Biochemist: This site on cystatin-B mixes charged and greasy side chains across helix, strands and loops, so an antibody must make up for the water it strips from both polar and nonpolar groups.

The target is: MPIVGGPGQAKEADASIQQICNKIKACAEKKAGVNFSLFKAISYKTQVVAGTNYFIKVHVGGDVYAHVRVLNLSSNGGELQLTSIKYPKILSDPIEYF

The starting Fv is: VH: EVQLVESGGGLVQPGGSLRLSCAASGFTFSDDYMHWVRQAPGKGLEWVASIKLNDGSTSYADSVKGRFTISADTSKNTAYLQMNSLRAEDTAVYYCARDNPEYVISDNFGPFAYWGQGTLVTVSS VL: DIQMTQSPSSLSASVGDRVTITCRASQSIVAFLAWYQQKPGKAPKLLIYSAQILQSGVPSRFSGSRSGTDFTLTISSLQPEDFATYYCQQSRNLPLTFGQGTKVEIK

Predicted complex (target, then binder):
Amino acid sequence: MPIVGGPGQAKEADASIQQICNKIKACAEKKAGVNFSLFKAISYKTQVVAGTNYFIKVHVGGDVYAHVRVLNLSSNGGELQLTSIKYPKILSDPIEYF
Amino acid sequence: EVQLVESGGGLVQPGGSLRLSCAASGFTFSDDYMHWVRQAPGKGLEWVASIKLNDGSTSYADSVKGRFTISADTSKNTAYLQMNSLRAEDTAVYYCARDNPEYVISDNFGPFAYWGQGTLVTVSS
Amino acid sequence: DIQMTQSPSSLSASVGDRVTITCRASQSIVAFLAWYQQKPGKAPKLLIYSAQILQSGVPSRFSGSRSGTDFTLTISSLQPEDFATYYCQQSRNLPLTFGQGTKVEIK
Repeated sequence: MPIVGGPGQAKEADASIQQICNKIKACAEKKAGVNFSLFKAISYKTQVVAGTNYFIKVHVGGDVYAHVRVLNLSSNGGELQLTSIKYPKILSDPIEYF
Repeated sequence: EVQLVESGGGLVQPGGSLRLSCAASGFTFSDDYMHWVRQAPGKGLEWVASIKLNDGSTSYADSVKGRFTISADTSKNTAYLQMNSLRAEDTAVYYCARDNPEYVISDNFGPFAYWGQGTLVTVSS
Repeated sequence: DIQMTQSPSSLSASVGDRVTITCRASQSIVAFLAWYQQKPGKAPKLLIYSAQILQSGVPSRFSGSRSGTDFTLTISSLQPEDFATYYCQQSRNLPLTFGQGTKVEIK
């Protein structure tokens, strides 16, 4: 029996993941204390909860990346909450659950 | 308010042992690190050891490896540095330090947002 | 090991001066760089982390910047309380390493 909320494999980001990033960019900038001139989603993992947690590797310019955790609550029809950010990161840092 | 308080420093002869304690208050343990940093009189800062609080994994500077042991007791909110086979060059003020446990843990091992006041260890015959 | 080379080792300045301290890493540390201030007999105090993020409670006259492996701490208008020793520190790789320090003295 698969474990609900268990880890998934990392996937390349697509337009839908980029749209998630676009919606939470301002909150990520506020929490990190920097303005990101680039905020391009690179890869992600998901985790089933009462909704979906997205763990997204985001390119923020040059050799610098960030890892964000975004909660999409199924009960809210896709309301997104930035719940955590780790910054700075590098390309070779794997996107992991946190 | 977050506080770190070191204790256990003192005068010891070469080859002796001391155990330093770092009592923490004002935060709950996270997946962050606790660190020991030392400063010899009139000298700069030197990283000594780190422990990751969640899994207990440890790292040491080459200068202390095999002689010093970092540990933590999460139930007492306290980190320790057991120092064995002490040498004159271990004479320093020893600080404990840690990252800000707030929302964003943005760095691999730091930054060191909180520091104790330091405890002096003097190794002299 | 990553060596952090700080310059200058000391400087003399007057209140109101613009002060610049540099730190060079021996290899890439991305933005894993912090700046600390230490006054005699006191623990270091975090000023800047992630190369350019100002720690809460630190005056806005302090700023950090990065160009490749070169990092700069700037004090835009030196105040009497800023006379201290400043250290950079990389947190990219073990062992964690500090620059040798820059003592800022009153002229």

Structural biologist: All structures and outcomes here are computed, and none is measured. Numbering runs sequentially along each chain. Initially, the heavy-chain CDR-H3 loop touches target Lys31, Ile85 and Tyr87. The light chain covers target Val34, Val64, Tyr87, Pro88 and Ile90, and its Arg66 forms a salt bridge with target Asp63. Each trial is compared with the best design so far, the reference.

Biochemist: What does light-chain Phe32Tyr do?

Structural biologist: It comes out behind in the prediction. Phe32 rests on target Pro88 and Ile90, whereas the variant cannot be placed reliably. A hydroxyl may suit that nonpolar patch poorly.

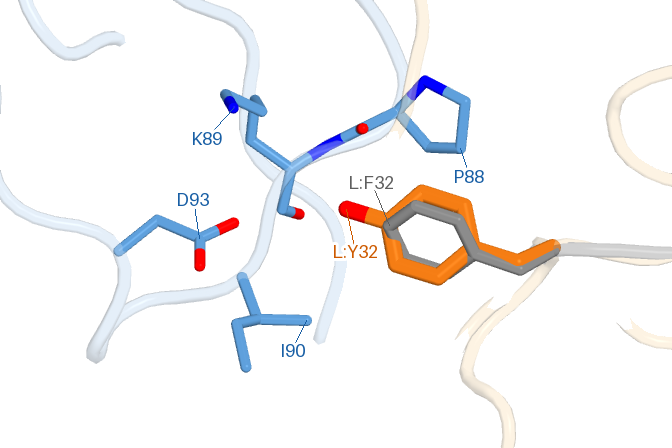
Light-chain Phe32Tyr overlaid on the earlier pose near target Pro88 and Ile90, with the old side chain gray, the new orange and target residues blue. Here and below, any dashes link polar atoms that lie close in one sampled model; the description keeps to bonds found in a majority of the models.

Biochemist: And heavy-chain Pro111Arg with light-chain Tyr49His?

Structural biologist: The prediction puts this pair ahead, making it the reference. Neither old residue has a lasting target contact, nor does His49, but the longer Arg111 grazes target Tyr87 and Pro88. That reach may help, though neither mutation is tested alone.

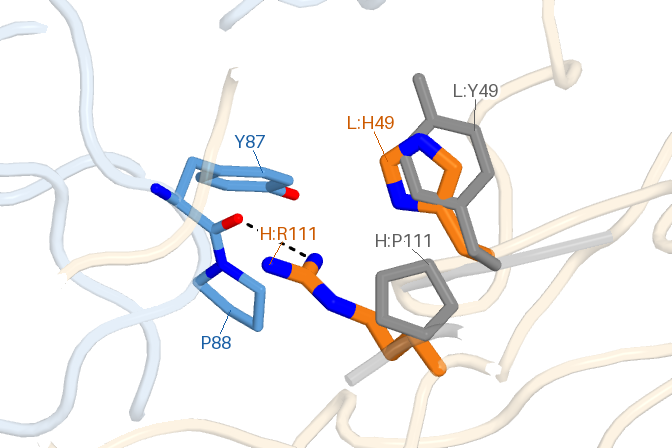
Heavy-chain Pro111Arg and light-chain Tyr49His beside target Tyr87 and Pro88.

Biochemist: What about heavy-chain Arg111Glu with light-chain Gln52Met?

Structural biologist: They come out far behind. In the reference, Arg111 brushes the target and Gln52 lies against target Val34. The variant's pose is uncertain, so either the charge reversal or the lost amide could be responsible.

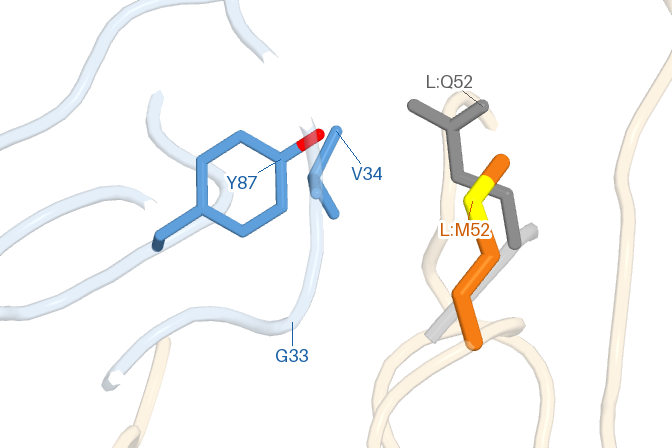
Light-chain Gln52Met near target Gly33, Val34 and Tyr87.

Biochemist: How does light-chain Phe32Leu fare?

Structural biologist: Far behind in the prediction. Phe32's contact with target Pro88 gives way to an unreliable pose. Leucine is also nonpolar, so the flat ring probably matters, as aromatic faces stack well on proline.

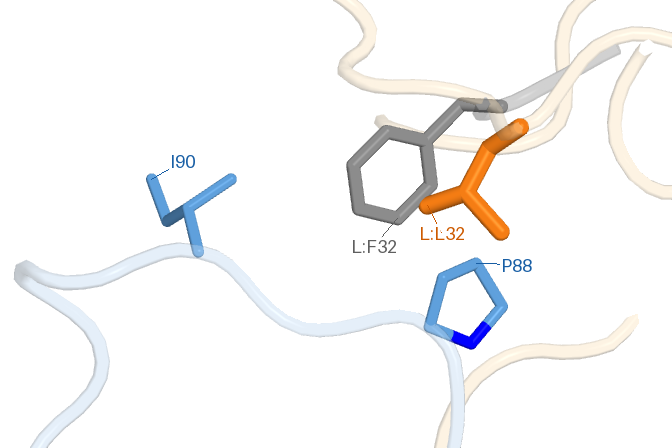
Light-chain Phe32Leu by target Pro88 and Ile90.

Biochemist: Heavy-chain Arg111Tyr with light-chain Arg92Ser?

Structural biologist: This trial comes out behind, with no dependable pose. Arg111 skims target Tyr87 and Pro88 in the reference, and Arg92 skims target Ile90. Such faint contacts do little to explain the result.

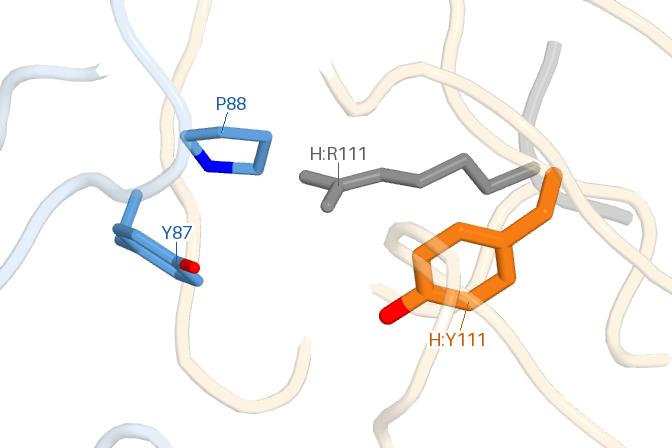
Heavy-chain Arg111Tyr near target Tyr87 and Pro88.

Biochemist: What happens with heavy-chain Tyr103Phe and light-chain Ile53Phe?

Structural biologist: The prediction leaves them far behind. Tyr103 sits against target Lys31 and Ile85, and Ile53 against target Val34 and Tyr87, but the variant has no trustworthy placement. A ring at 53 might crowd the interface.

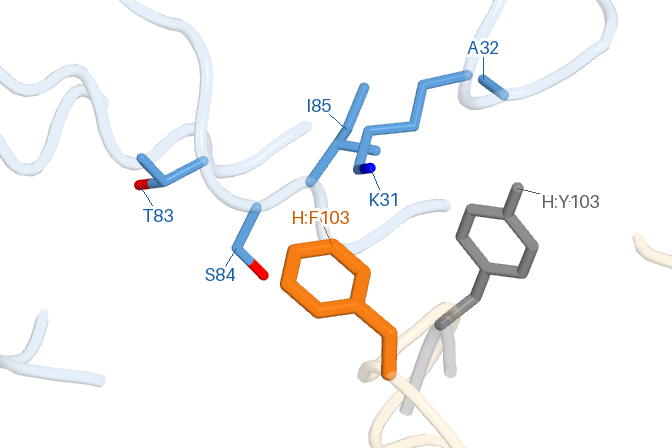
Heavy-chain Tyr103Phe overlaid on the earlier pose near target Lys31, Ser84 and Ile85.

Biochemist: And heavy-chain Ile105Ala with light-chain Val30Phe?

Structural biologist: They land far behind, and the pose is doubtful. Ile105 only brushes target Lys86, while Val30 nestles against target Asp63 and Ile90. Phenylalanine could be too large there, but the truncation could also hurt.

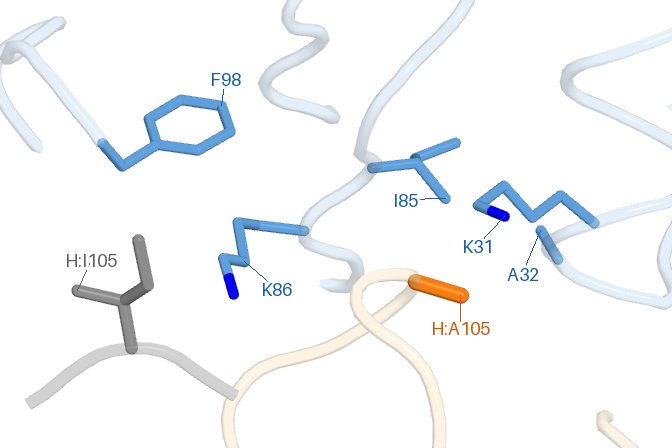
Heavy-chain Ile105Ala overlaid on the earlier pose near target Ile85 and Lys86.

Biochemist: What of heavy-chain Val104Glu with light-chain Val30Tyr?

Structural biologist: These also come out far behind, without a credible pose. Val104 has no consistent contact in this reference, and a ring again replaces Val30 beside target Asp63 and Ile90. Crowding is plausible, though the new charge confounds it.

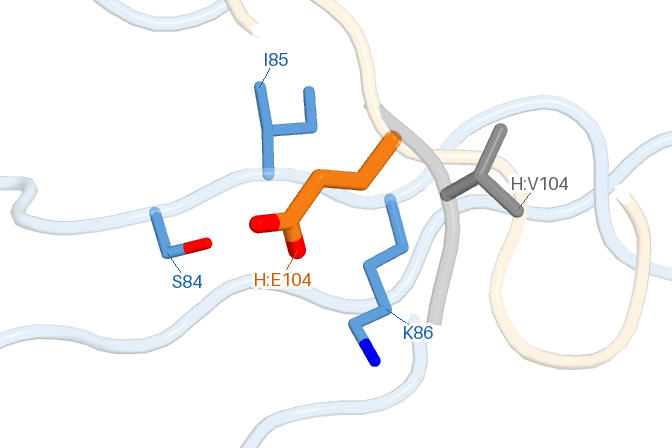
Heavy-chain Val104Glu near target Ser84, Ile85 and Lys86.

Biochemist: Light-chain Ile53Gly?

Structural biologist: It comes out far ahead in the prediction and becomes the reference. Ile53 leans on target Val34 and Tyr87, whereas glycine just grazes target Ala32, Gly33 and Val34. Light-chain Gln52 loses its contact with Val34, but its neighbours gain: light-chain His49 packs against Ala32 and hydrogen-bonds to its backbone, and light-chain Leu54 forms a main-chain hydrogen bond with Gly33. Removing the side chain apparently lets the backbones meet.

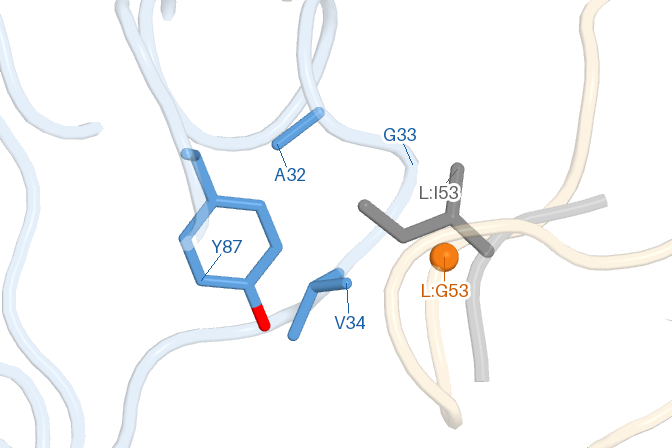
Light-chain Ile53Gly beside target Ala32, Gly33, Val34 and Tyr87.

Biochemist: What about light-chain Gly53Ile with Leu54Glu?

Structural biologist: That falls far behind. Isoleucine touches target Tyr87 again, but position 54 loses its bond to target Gly33, light-chain His49 leaves target Ala32, and heavy-chain Arg111 loses a hydrogen bond to the Tyr87 backbone. This fits isoleucine propping the surfaces apart, although glutamate may contribute.

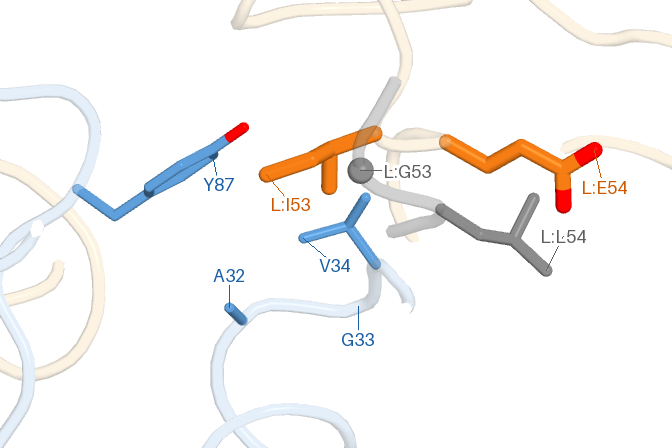
Light-chain Gly53Ile and Leu54Glu near target Ala32, Gly33 and Tyr87.

Biochemist: And light-chain Val30Leu with Phe32Gln?

Structural biologist: In the prediction they come out far behind. Leu30 keeps target Ile90 and adds Pro88, and Gln32 still touches Pro88, but the pose shifts. Heavy-chain Tyr103 picks up target Gly33, and heavy-chain Ile105 picks up Ala32 and Tyr87, while the hydrogen bonds from light-chain His49 and heavy-chain Arg111 disappear. The new packing seems a poor exchange.

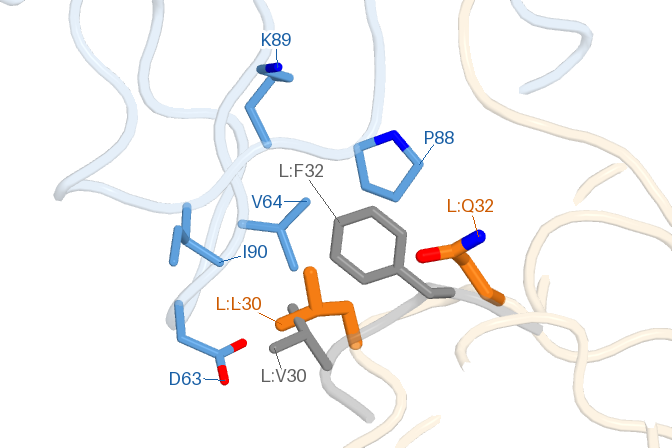
Light-chain Val30Leu and Phe32Gln near target Asp63, Pro88 and Ile90.

Biochemist: How about light-chain Arg92Tyr?

Structural biologist: Tyrosine comes out behind. Arginine's glancing touch on target Ile90 goes and nothing persistent replaces it, a small change that leaves the cause unclear.

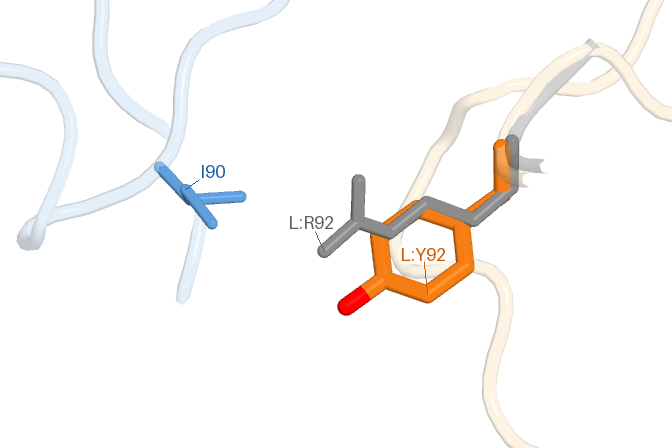
Light-chain Arg92Tyr near target Ile90.

Biochemist: Heavy-chain Tyr103Phe with Ile105Lys?

Structural biologist: This combination comes out ahead and is the new reference. Tyr103 only skims target Lys31, Ser84 and Ile85, but Phe103 packs against Lys31 and the strand from Leu82 to Ile85, making a main-chain hydrogen bond with Ile85. Lys105 keeps the backbone bonds to target Ile85 and Tyr87 while giving up packing on Lys86. Losing the hydroxyl may let the ring settle deeper. Still, neither mutation is isolated, and Tyr103Phe falls far behind in the earlier pairing with light-chain Ile53Phe, so context seems to matter.

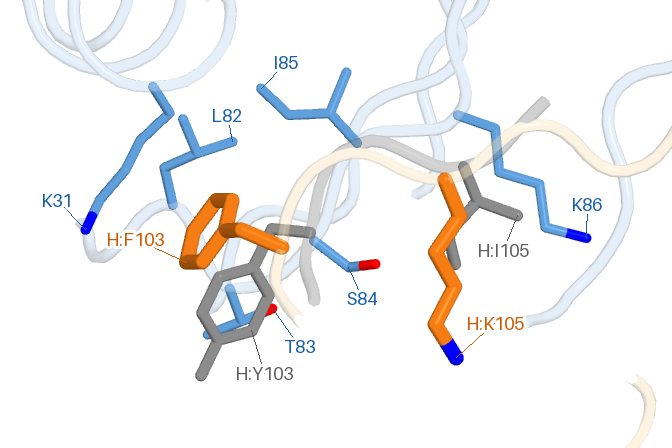
Heavy-chain Tyr103Phe and Ile105Lys along target Lys31 and Leu82 to Lys86.

Biochemist: And heavy-chain Asp99Gly with Gly110Arg?

Structural biologist: They come out about level, so the reference stays. Neither position holds a target contact before or after, which may explain the tolerance.

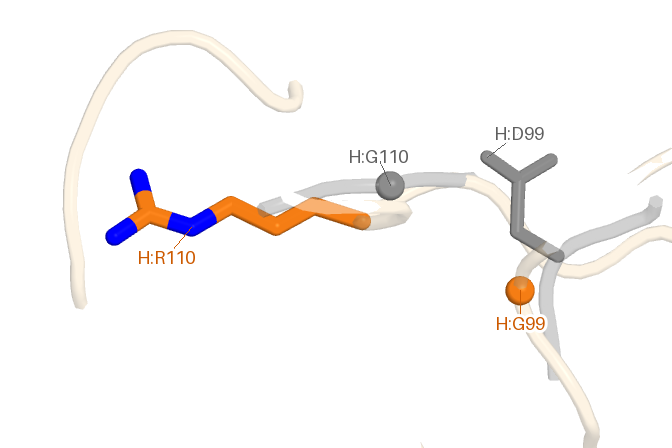
Heavy-chain Asp99Gly and Gly110Arg, with no target residue close enough to draw.

Biochemist: What about heavy-chain Asn100Asp with light-chain Leu54Arg?

Structural biologist: The prediction is about even, and neither is kept. Position 100 stays without contacts. Arg54 loses leucine's packing on target Gly33 but retains the main-chain bond, suggesting that the backbone does the work here.

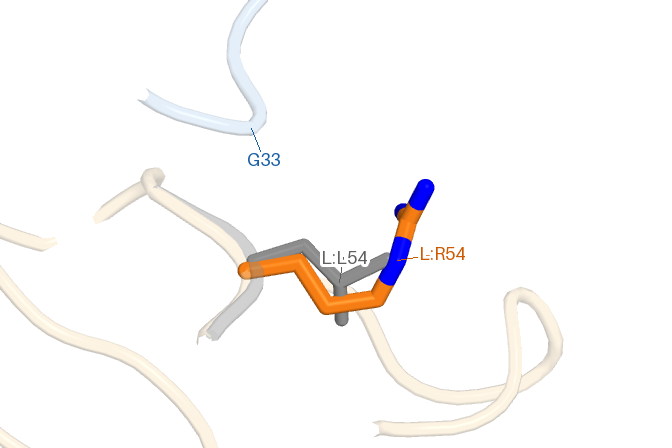
Light-chain Leu54Arg beside target Gly33.

Biochemist: Which design is best overall?

Structural biologist: The one carrying heavy-chain Tyr103Phe, Ile105Lys and Pro111Arg with light-chain Tyr49His and Ile53Gly. It comes out far ahead of the start, with a confidently predicted interface.

Its sequence is: VH: EVQLVESGGGLVQPGGSLRLSCAASGFTFSDDYMHWVRQAPGKGLEWVASIKLNDGSTSYADSVKGRFTISADTSKNTAYLQMNSLRAEDTAVYYCARDNPEFVKSDNFGRFAYWGQGTLVTVSS VL: DIQMTQSPSSLSASVGDRVTITCRASQSIVAFLAWYQQKPGKAPKLLIHSAQGLQSGVPSRFSGSRSGTDFTLTISSLQPEDFATYYCQQSRNLPLTFGQGTKVEIK

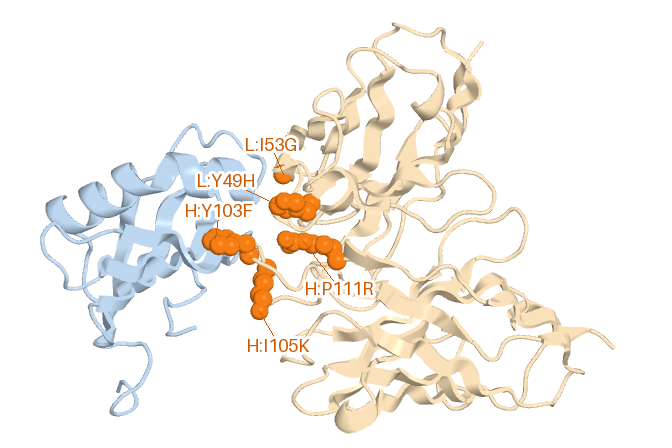
The whole final complex, with the target pale blue, the binder pale orange and side chains differing from the start as orange spheres.

Biochemist: So what does this target want?

Structural biologist: The predictions favor close approach to its backbone. In the heavy chain, Phe103 and Val104 cover target Lys31 and Ile85, the main chain at 103 and 105 pairs with the target strand, and Arg111 reaches the Tyr87 backbone. Heavy-chain Asp107 complements target Lys86 and Lys89, as light-chain Arg66 does Asp63.

In the light chain, they favor glycine at 53, apparently letting His49 and the backbone at 54 bond to target Ala32 and Gly33. Ser50 bonds to the Tyr87 backbone, while compact Val30, Ala31 and the Phe32 ring cover the patch around target Pro88 and Ile90. They argue against bulk at light-chain 53 and against replacing light-chain Phe32 or Arg92. On evidence from paired mutations only, they also disfavor enlarging light-chain Val30 or replacing heavy-chain Arg111.